A binder for this site on the T6SS immunity protein Tdi1 C-terminal domain-containing protein from Lentzea has to deal with two kinds of chemistry at once. The target's strands present greasy side chains, while the neighbouring loops carry carboxylates that are costly to strip of water. All structures and effects described here were computed, not measured.

The target sequence: MNLHRHDAASAAAALTMVREMFPELDDVTFAAVDWLGRQYLETDGVLAVFDPGSAEVRPHYHPTVDEALAAAPDELLRTDLLAEWRARHPEPLAAGWCAGYRQPLFLGGEDSADNLEAVDLAAYWSTRGRTWLRVKDLPPDRRIGGVIPG

The starting minibinder, 93 residues long: PALTPKQFALVLKAVRLVRKAAEEKYGSEGLSQMMVIDKNRNLYIIVFVDGEPVHVYDLGDLDEALEILEDPDIDPEELLKDDPDKLPVKVKN

Co-folded model of the target and the binder:
């Protein structure tokens, strides 16, 4: 529920989603996706979490999702934020949906449940990836200052 | 530490260069690796054979490594140049 492990078909779909924001990725495997729509890469002994809301990639010291979950599941999956989300949204997220940031964090959105909404996973990656690719070469403070879609 | 998607693609390029170098030196059987960015933003890749650490590739300051990896005019294998006083195995558990 909070994290879903990919099979071969969904891993291919995950790569397609992530390439909307990260088009230079090649020859990688995504092992899982979580309730925030973050995609978990497991490739070449590297575990990294790809977040479309922040446009950040966070490598982990643990090389696999299973080891990272065994070590610190609440920290990995942000279960405190999930509890706040659930308090506002008692209905479970539908298959293929996630809690995505209304205003991306890379555009100054707050990292809080008030800034989360249920969104289609693929649409979330596509819109955030397109927006990120338009603003990625600006300094962070300039991204908020009105260089929004040309 | 968080990376942009572009920065991560460059780091992954380094991970793959190290894998190739390590396979040439240690063979592919039982070979694995772990990427570490320390608190001072230094990039290391630790190579294991059958779970035992056998080599630490010190790739230096992360931002400098990224510049090298991004520059098409620089051979990225420059990151893997051994220091003459660097021991081939200084890896500890």
């Amino acid at each position: 529920m909070n994290l879903h492990r990919h099979d071969a078909a969904s891993a291919a779909a995950a790569l397609t989603m992530v390439r909307e924001m990260f088009p230079e990725l090649d020859d990688v495997t995504f092992a899982a996706v979580d309730w925030l729509g973050r995609q978990y890469l497991e490739t070449d002994g590297v575990l990294a979490v790809f977040d479309p809301g922040s446009a950040e990639v966070r490598p982990h010291y643990h090389p696999t999702v299973d080891e990272a979950l065994a070590a610190a599941p609440d920290e990995l999956l942000r279960t405190d934020l999930l509890a706040e989300w659930r308090a506002r949204h008692p209905e479970p997220l539908a298959a293929g949906w996630c809690a995505g940031y209304r205003q991306p964090l890379f555009l100054g959105g707050e990292d809080s449940a008030d800034n989360l909404e249920a969104v289609d996973l693929a649409a979330y990656w596509s819109t955030r990836g397109r927006t990120w690719l338009r603003v990625k070469d600006l300094p962070p403070d300039r991204r908020i200052g009105g260089v929004i879609p040309g | 530490p968080a990376l942009t998607p572009k920065q991560f693609a460059l780091v992954l390029k380094a991970v793959r260069l190290v894998r190739k170098a390590a396979e040439e030196k240690y063979g592919s059987e039982g070979l694995s690796q772990m990427m570490v960015i320390d608190k001072n933003r230094n990039l290391y890749i630790i190579v294991f054979v059958d779970g035992e650490p056998v080599h630490v590739y010190d790739l230096g300051d992360l931002d400098e490594a990224l510049e090298i990896l991004e520059d098409p005019d620089i051979d990225p294998e420059e990151l893997l140049k051994d220091d003459p006083d660097k021991l081939p195995v200084k890896v500890k558990n």

At the start, the binder's first helix laid Phe8 against target Phe22, Leu41, Val46, Ala48, Phe50 and Val57. Further along that helix, Arg16 formed a salt bridge with target Asp44 and a hydrogen bond to the backbone of target Asp27. In the preceding loop, binder Leu3 paired its backbone with target Val57 and leaned on Pro59. This was the first baseline, meaning the best design so far, on which new swaps were made.

The first design combined L3I and F8H, and my read of the prediction was a large loss in affinity. The binder no longer had a reliable placement on the target. Isoleucine kept position 3 hydrophobic, whereas histidine brought a polar ring to a nonpolar patch. I suspected the histidine, though the swaps were not tested apart.

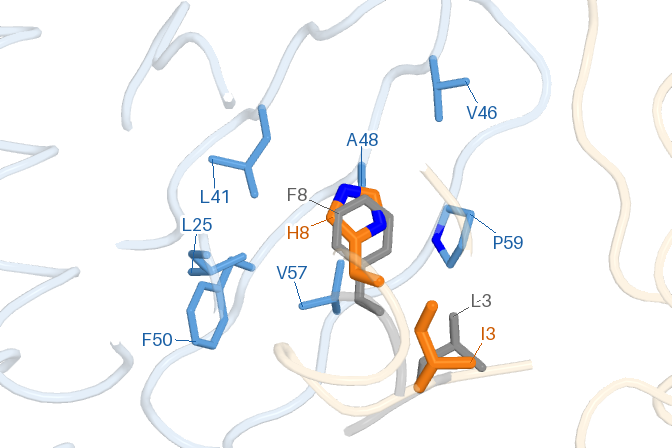
F8H and L3I, with old side chains in gray, new ones in orange, and target residues including Val46, Phe50, Val57 and Pro59 in blue. Each close-up shows one of several predicted models, with close polar atoms joined by dashes; the text goes by what most predictions agree on, which may be fewer bonds.

Per the model, K6A with F8A severely impaired recognition of the target. Again no credible pose emerged. Binder Lys6 had only grazed target Glu24, so the likelier cause was replacing the phenylalanine with a methyl group far too small to span the same surface.

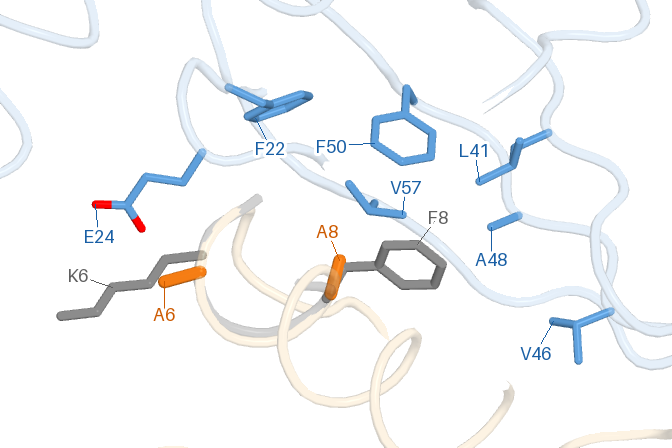
F8A and K6A beside target Phe22, Glu24, Val46, Phe50 and Val57.

With F8L and V36I in place, the binder was predicted to hold the target more loosely. Binder Leu8 still reached target Ala48, Phe50 and Val57, but not Phe22, Leu41 or Val46. Binder Leu12 picked up target Val46, while binder Gln33 lost its hydrogen bond to the backbone of target Asp44. Position 36, on the binder's first strand, made no lasting contact either way, which suggested that position 8 needed reach as well as greasiness.

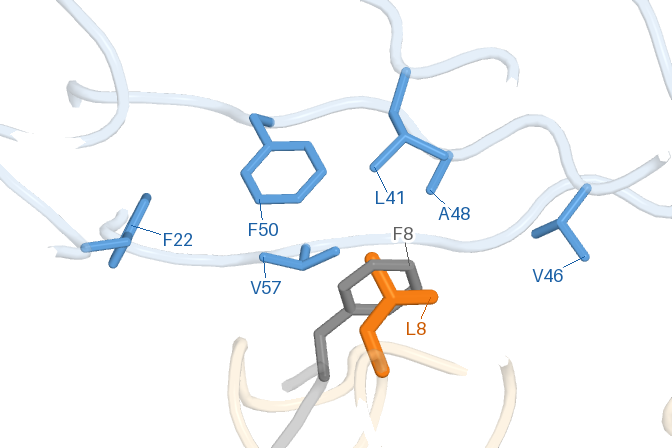
F8L among target Phe22, Leu41, Val46, Ala48, Phe50 and Val57.

As far as modelled binding went, P5E with R16D was strongly detrimental. No dependable complex remained to inspect. Binder Pro5 had rested on target Phe22, and Arg16 had paired with target Asp44. An acid at 16 plausibly turned that attraction into repulsion, though putting a charge at 5 may also have hurt.

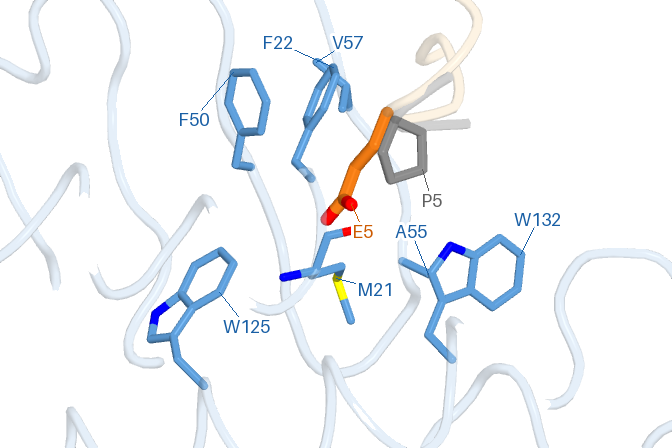
P5E laid onto the earlier design's pose, near target Met21, Phe22, Phe50 and Val57.

What R16S and Q33K did to predicted binding, relative to the baseline, was reduce it. Binder Ser16 only brushed target Asp44 and no longer bonded to Asp27. Binder Lys33 traded the glutamine's hydrogen bond for a salt bridge with target Asp44, and binder Arg19 formed another with the same acid. Supplying positive charge from other positions apparently could not replace the original arrangement.

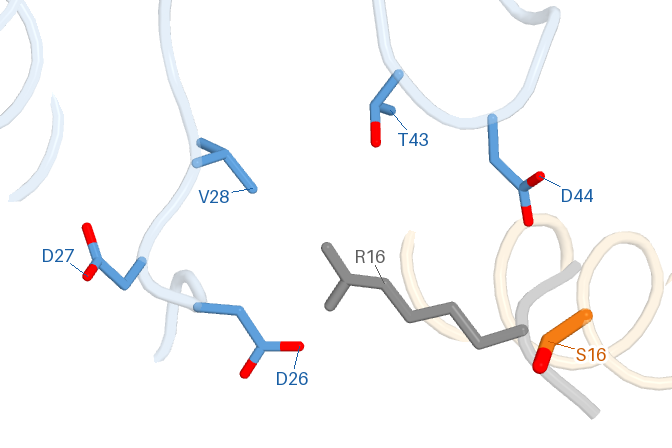
R16S with target Asp26, Asp27, Val28, Thr43 and Asp44.

For P5H with F8M, I read the prediction as a loss in affinity. Binder His5 stayed against target Phe22 and added a hydrogen bond to Glu24. Binder Met8, like the leucine before it, covered only target Ala48, Phe50 and Val57, with binder Leu12 again meeting target Val46. A flexible chain seemed a poor substitute for a broad, flat ring, and the starting design remained the baseline.

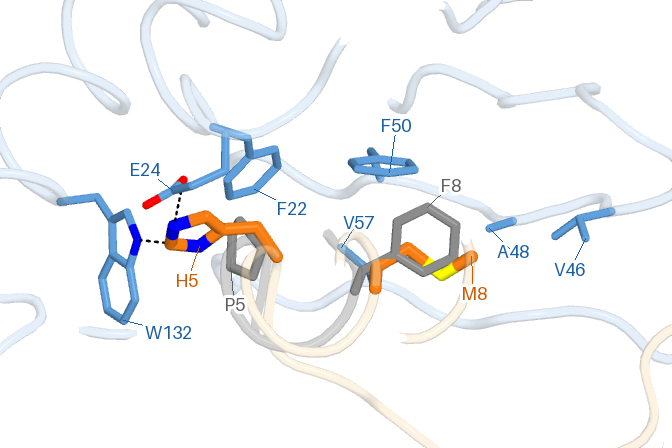
F8M and P5H near target Phe22, Glu24, Ala48, Phe50 and Val57.

According to the model, L10K with A65E enhanced recognition of the target. Neither binder position, 10 in the first helix or 65 in a loop, touched the target consistently before or after, yet the pose shifted. Binder Pro5 gained target Val57, binder Lys6 settled against target Glu24, and binder Phe8 reached target Pro59. Binder Met35 left that proline, and binder Gln33 lost its bond to target Asp44. The contacts did not explain how the swaps caused this. Both were carried into the new baseline.

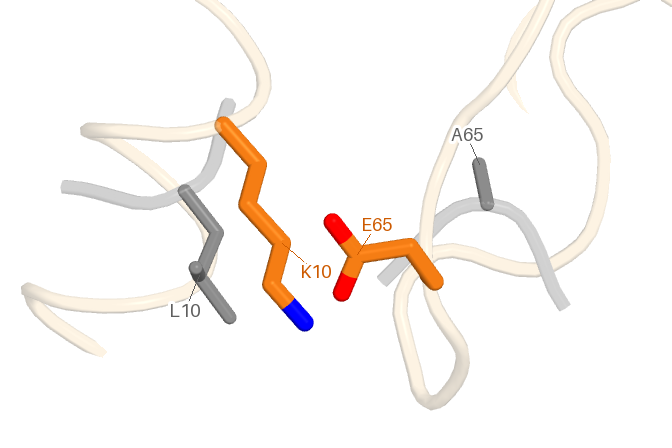
L10K and A65E, with no target residue near enough to draw.

Given V89Q and V91Y, the binder was expected to bind far more loosely. These valines on its fourth strand had lain against target Pro59 and Val46 respectively, and neither replacement kept a steady contact. The three contacts gained in the previous design vanished too. Binder Met35 returned to target Pro59 and binder Lys86 met target Tyr61, but binder Asp85 came near the like charge of target Glu75. I inferred that one or both strand positions preferred a compact, nonpolar side chain.

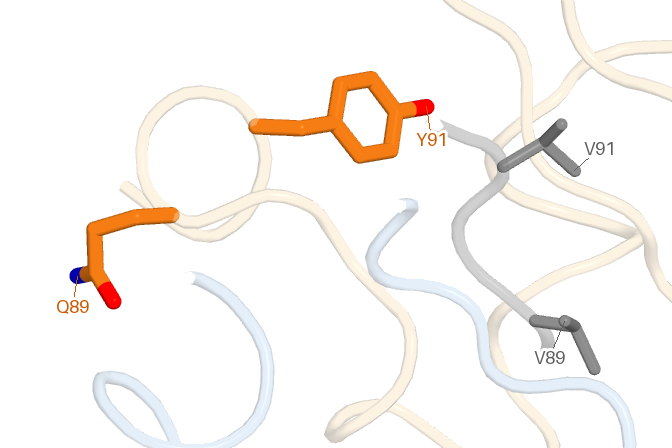
V89Q and V91Y, with the old binder laid onto the new pose and no target residue near enough to draw.

For predicted binding, E52K with P88I was beneficial. On the binder's fourth strand, Pro88 had scarcely reached target Tyr61, whereas Ile88 packed against it. Binder Met34 also met that tyrosine and binder Val91 gained target Gly45, while binder Lys6 left target Glu24. Isoleucine suits a strand better than proline and offers more hydrocarbon to an aromatic ring, which may explain the gain. Position 52, on the binder's third strand, stayed out of contact, but its charge reversal could have helped near an acidic target. Both swaps joined the baseline.

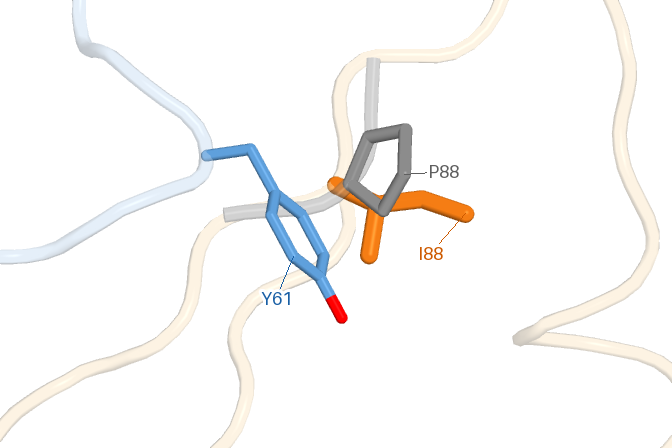
P88I beside target Tyr61.

The computed effect of F8V with I88F was to reduce binding sharply. Binder Phe88 still lay on target Tyr61, but binder Val8 retained only target Val57 from the whole hydrophobic patch, and binder Arg16 lost its bond to target Asp27. Shrinking position 8 again looked like the main cost.

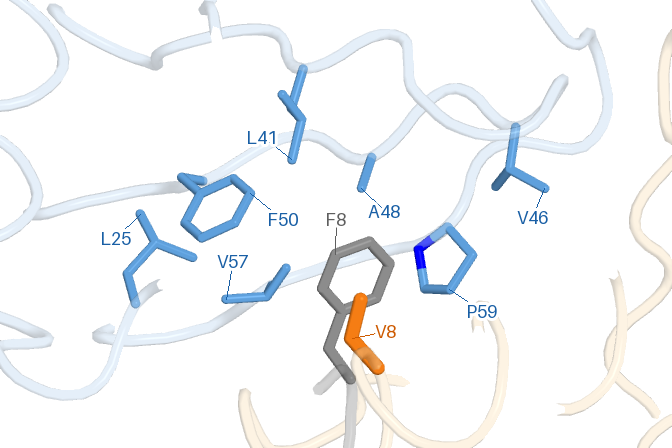
F8V facing target Leu41, Val46, Ala48, Phe50, Val57 and Pro59.

My read on P5D with R16Y was a large drop in predicted affinity. The binder could not be placed with any confidence. Tyrosine lacks the charge that binder Arg16 offered target Asp44, and aspartate is an unlikely partner for target Phe22. As in the earlier design that changed both positions, their contributions could not be separated.

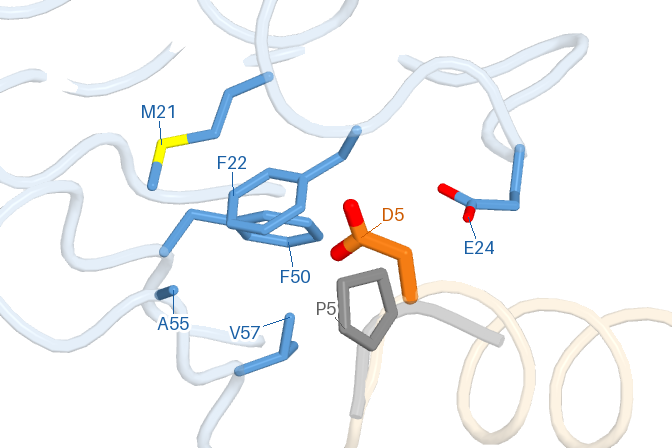
P5D laid onto the earlier design's pose, near target Phe22, Glu24, Phe50 and Val57.

Per the model, R41L with K86T left recognition essentially intact. Binder positions 41, on the second strand, and 86, in a loop, had no persistent contact with the target in either form. Their positive charges seemed dispensable, and the baseline was unchanged.

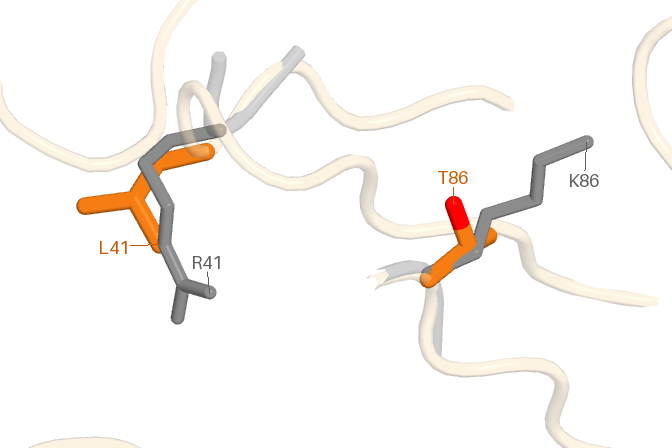
R41L and K86T, with no target residue within drawing range.

Carrying L3Y and A9K, the binder was predicted to bind much as before. Binder Tyr3 kept the backbone hydrogen bond to target Val57, which needs no particular side chain, and still leaned on Pro59. Binder Lys9 lay along target Glu24 and bonded to its backbone, where alanine had hardly reached. Binder Arg19 lost its salt bridge to target Asp44, perhaps offsetting that gain. Neither swap was kept.

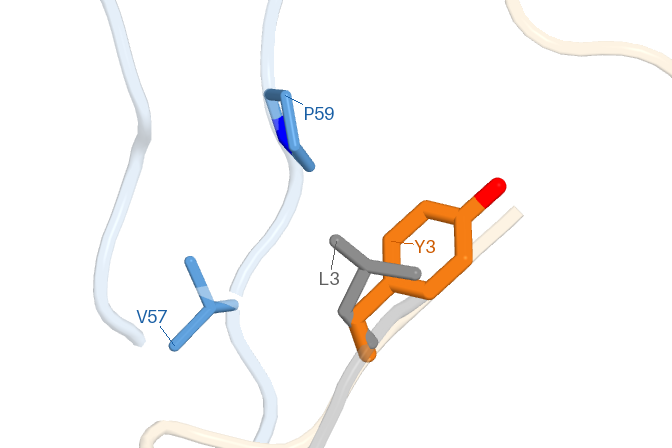
L3Y next to target Val57 and Pro59.

In terms of modelled binding, P5W with M34K was about neutral. Binder Trp5 spread beyond target Phe22 to Glu24, Leu25 and Phe50, and binder Lys34, on the first strand, replaced packing against target Tyr61 with a hydrogen bond. Meanwhile binder Phe8 lost target Leu41 and Val46, and binder Arg16 lost its bond to target Asp27. It looked like an even trade, and the baseline stood.

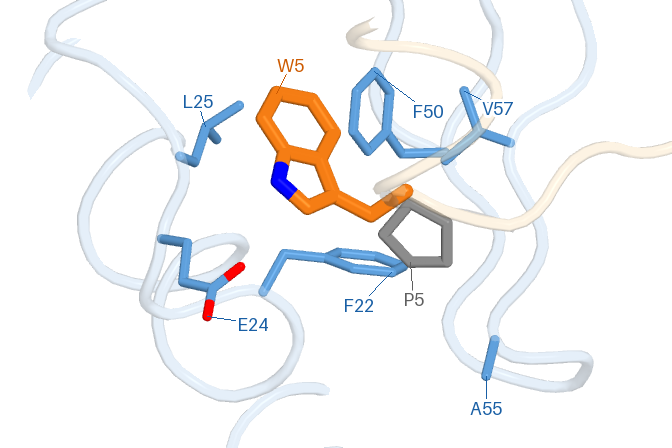
P5W among target Phe22, Glu24, Leu25 and Phe50.

What A9N and V91R did to computed binding was weaken it greatly. Binder Asn9 bonded to the backbone of target Glu24, and binder Arg91 to that of target Asp44, keeping Val46 but leaving Gly45. Binder Pro5 gained target Glu24, and binder Arg16 exchanged its bond to target Asp27 for a salt bridge with Asp26. However, binder Phe8 lost target Val46 and binder Met34 lost target Tyr61. The new polar contacts apparently did not pay for the disturbed packing.

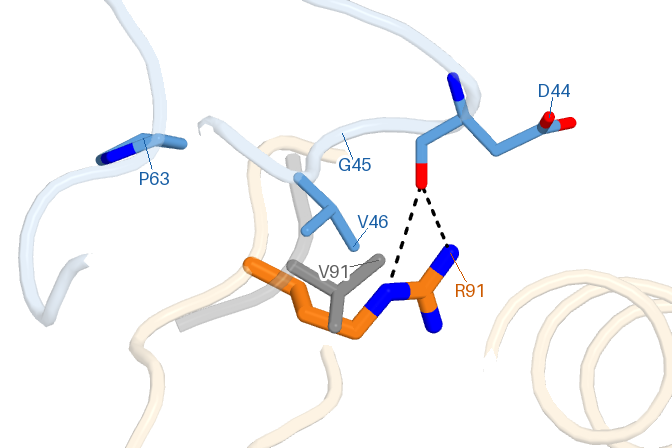
V91R with target Asp44, Gly45, Val46 and Pro63.

I read the prediction for A2Q with V91N as a large loss in affinity. In the binder's opening loop, Gln2 touched target Glu56 and Arg58 just as alanine had. Binder Asn91 gave up packing on target Gly45 and Val46 for hydrogen bonds to the backbones of Asp44 and Gly45, and binder Arg16 again lost target Asp27. I suspected the missing valine, since such hydrogen bonds largely replace ones already made with water.

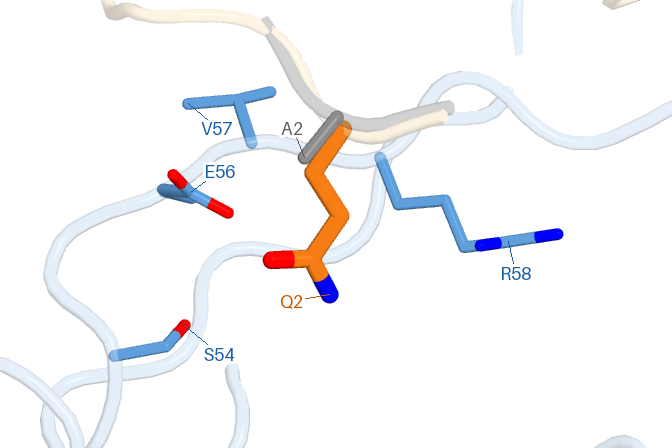
A2Q near target Ser54, Glu56, Val57 and Arg58.

The best design overall carried L10K, A65E, E52K and P88I. It was predicted to bind far better than the start, with a confidently modelled interface.

Its sequence: PALTPKQFAKVLKAVRLVRKAAEEKYGSEGLSQMMVIDKNRNLYIIVFVDGKPVHVYDLGDLDEELEILEDPDIDPEELLKDDPDKLIVKVKN

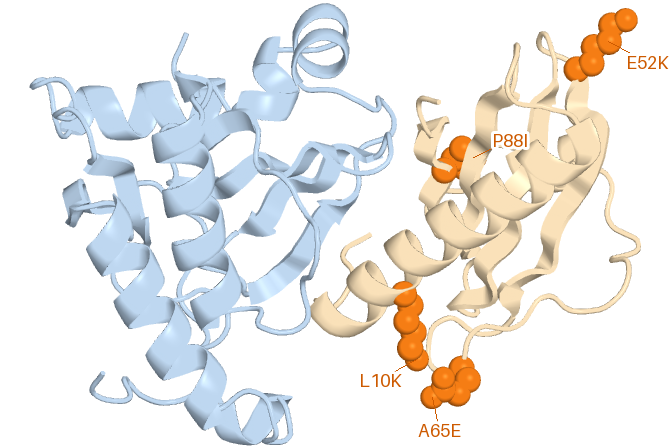
The whole final complex, with the target pale blue, the binder pale orange, and side chains that differ from the start as orange spheres.

The predictions favored a broad, nonpolar ring at binder position 8, covering the target patch around Val46, Ala48, Phe50 and Val57, and an arginine at binder position 16 to engage target Asp44 and the Asp27 backbone. They also favored a hydrophobic fourth strand, with binder Ile88 on target Tyr61, binder Val89 on target His60 and binder Val91 on target Gly45 and Val46. Alongside these, binder Lys90 and Lys92 paired their backbones with target Tyr61 and Gly45. Binder positions 3, 5, 9 and 34 each tolerated a substantial change.

Because swaps always came in pairs, the cautions are inferences. The predictions argued against smaller or polar residues at binder position 8, against removing Arg16, especially together with an acid at 5, and against bulky or polar replacements for Val91, even when they brought extra hydrogen bonds.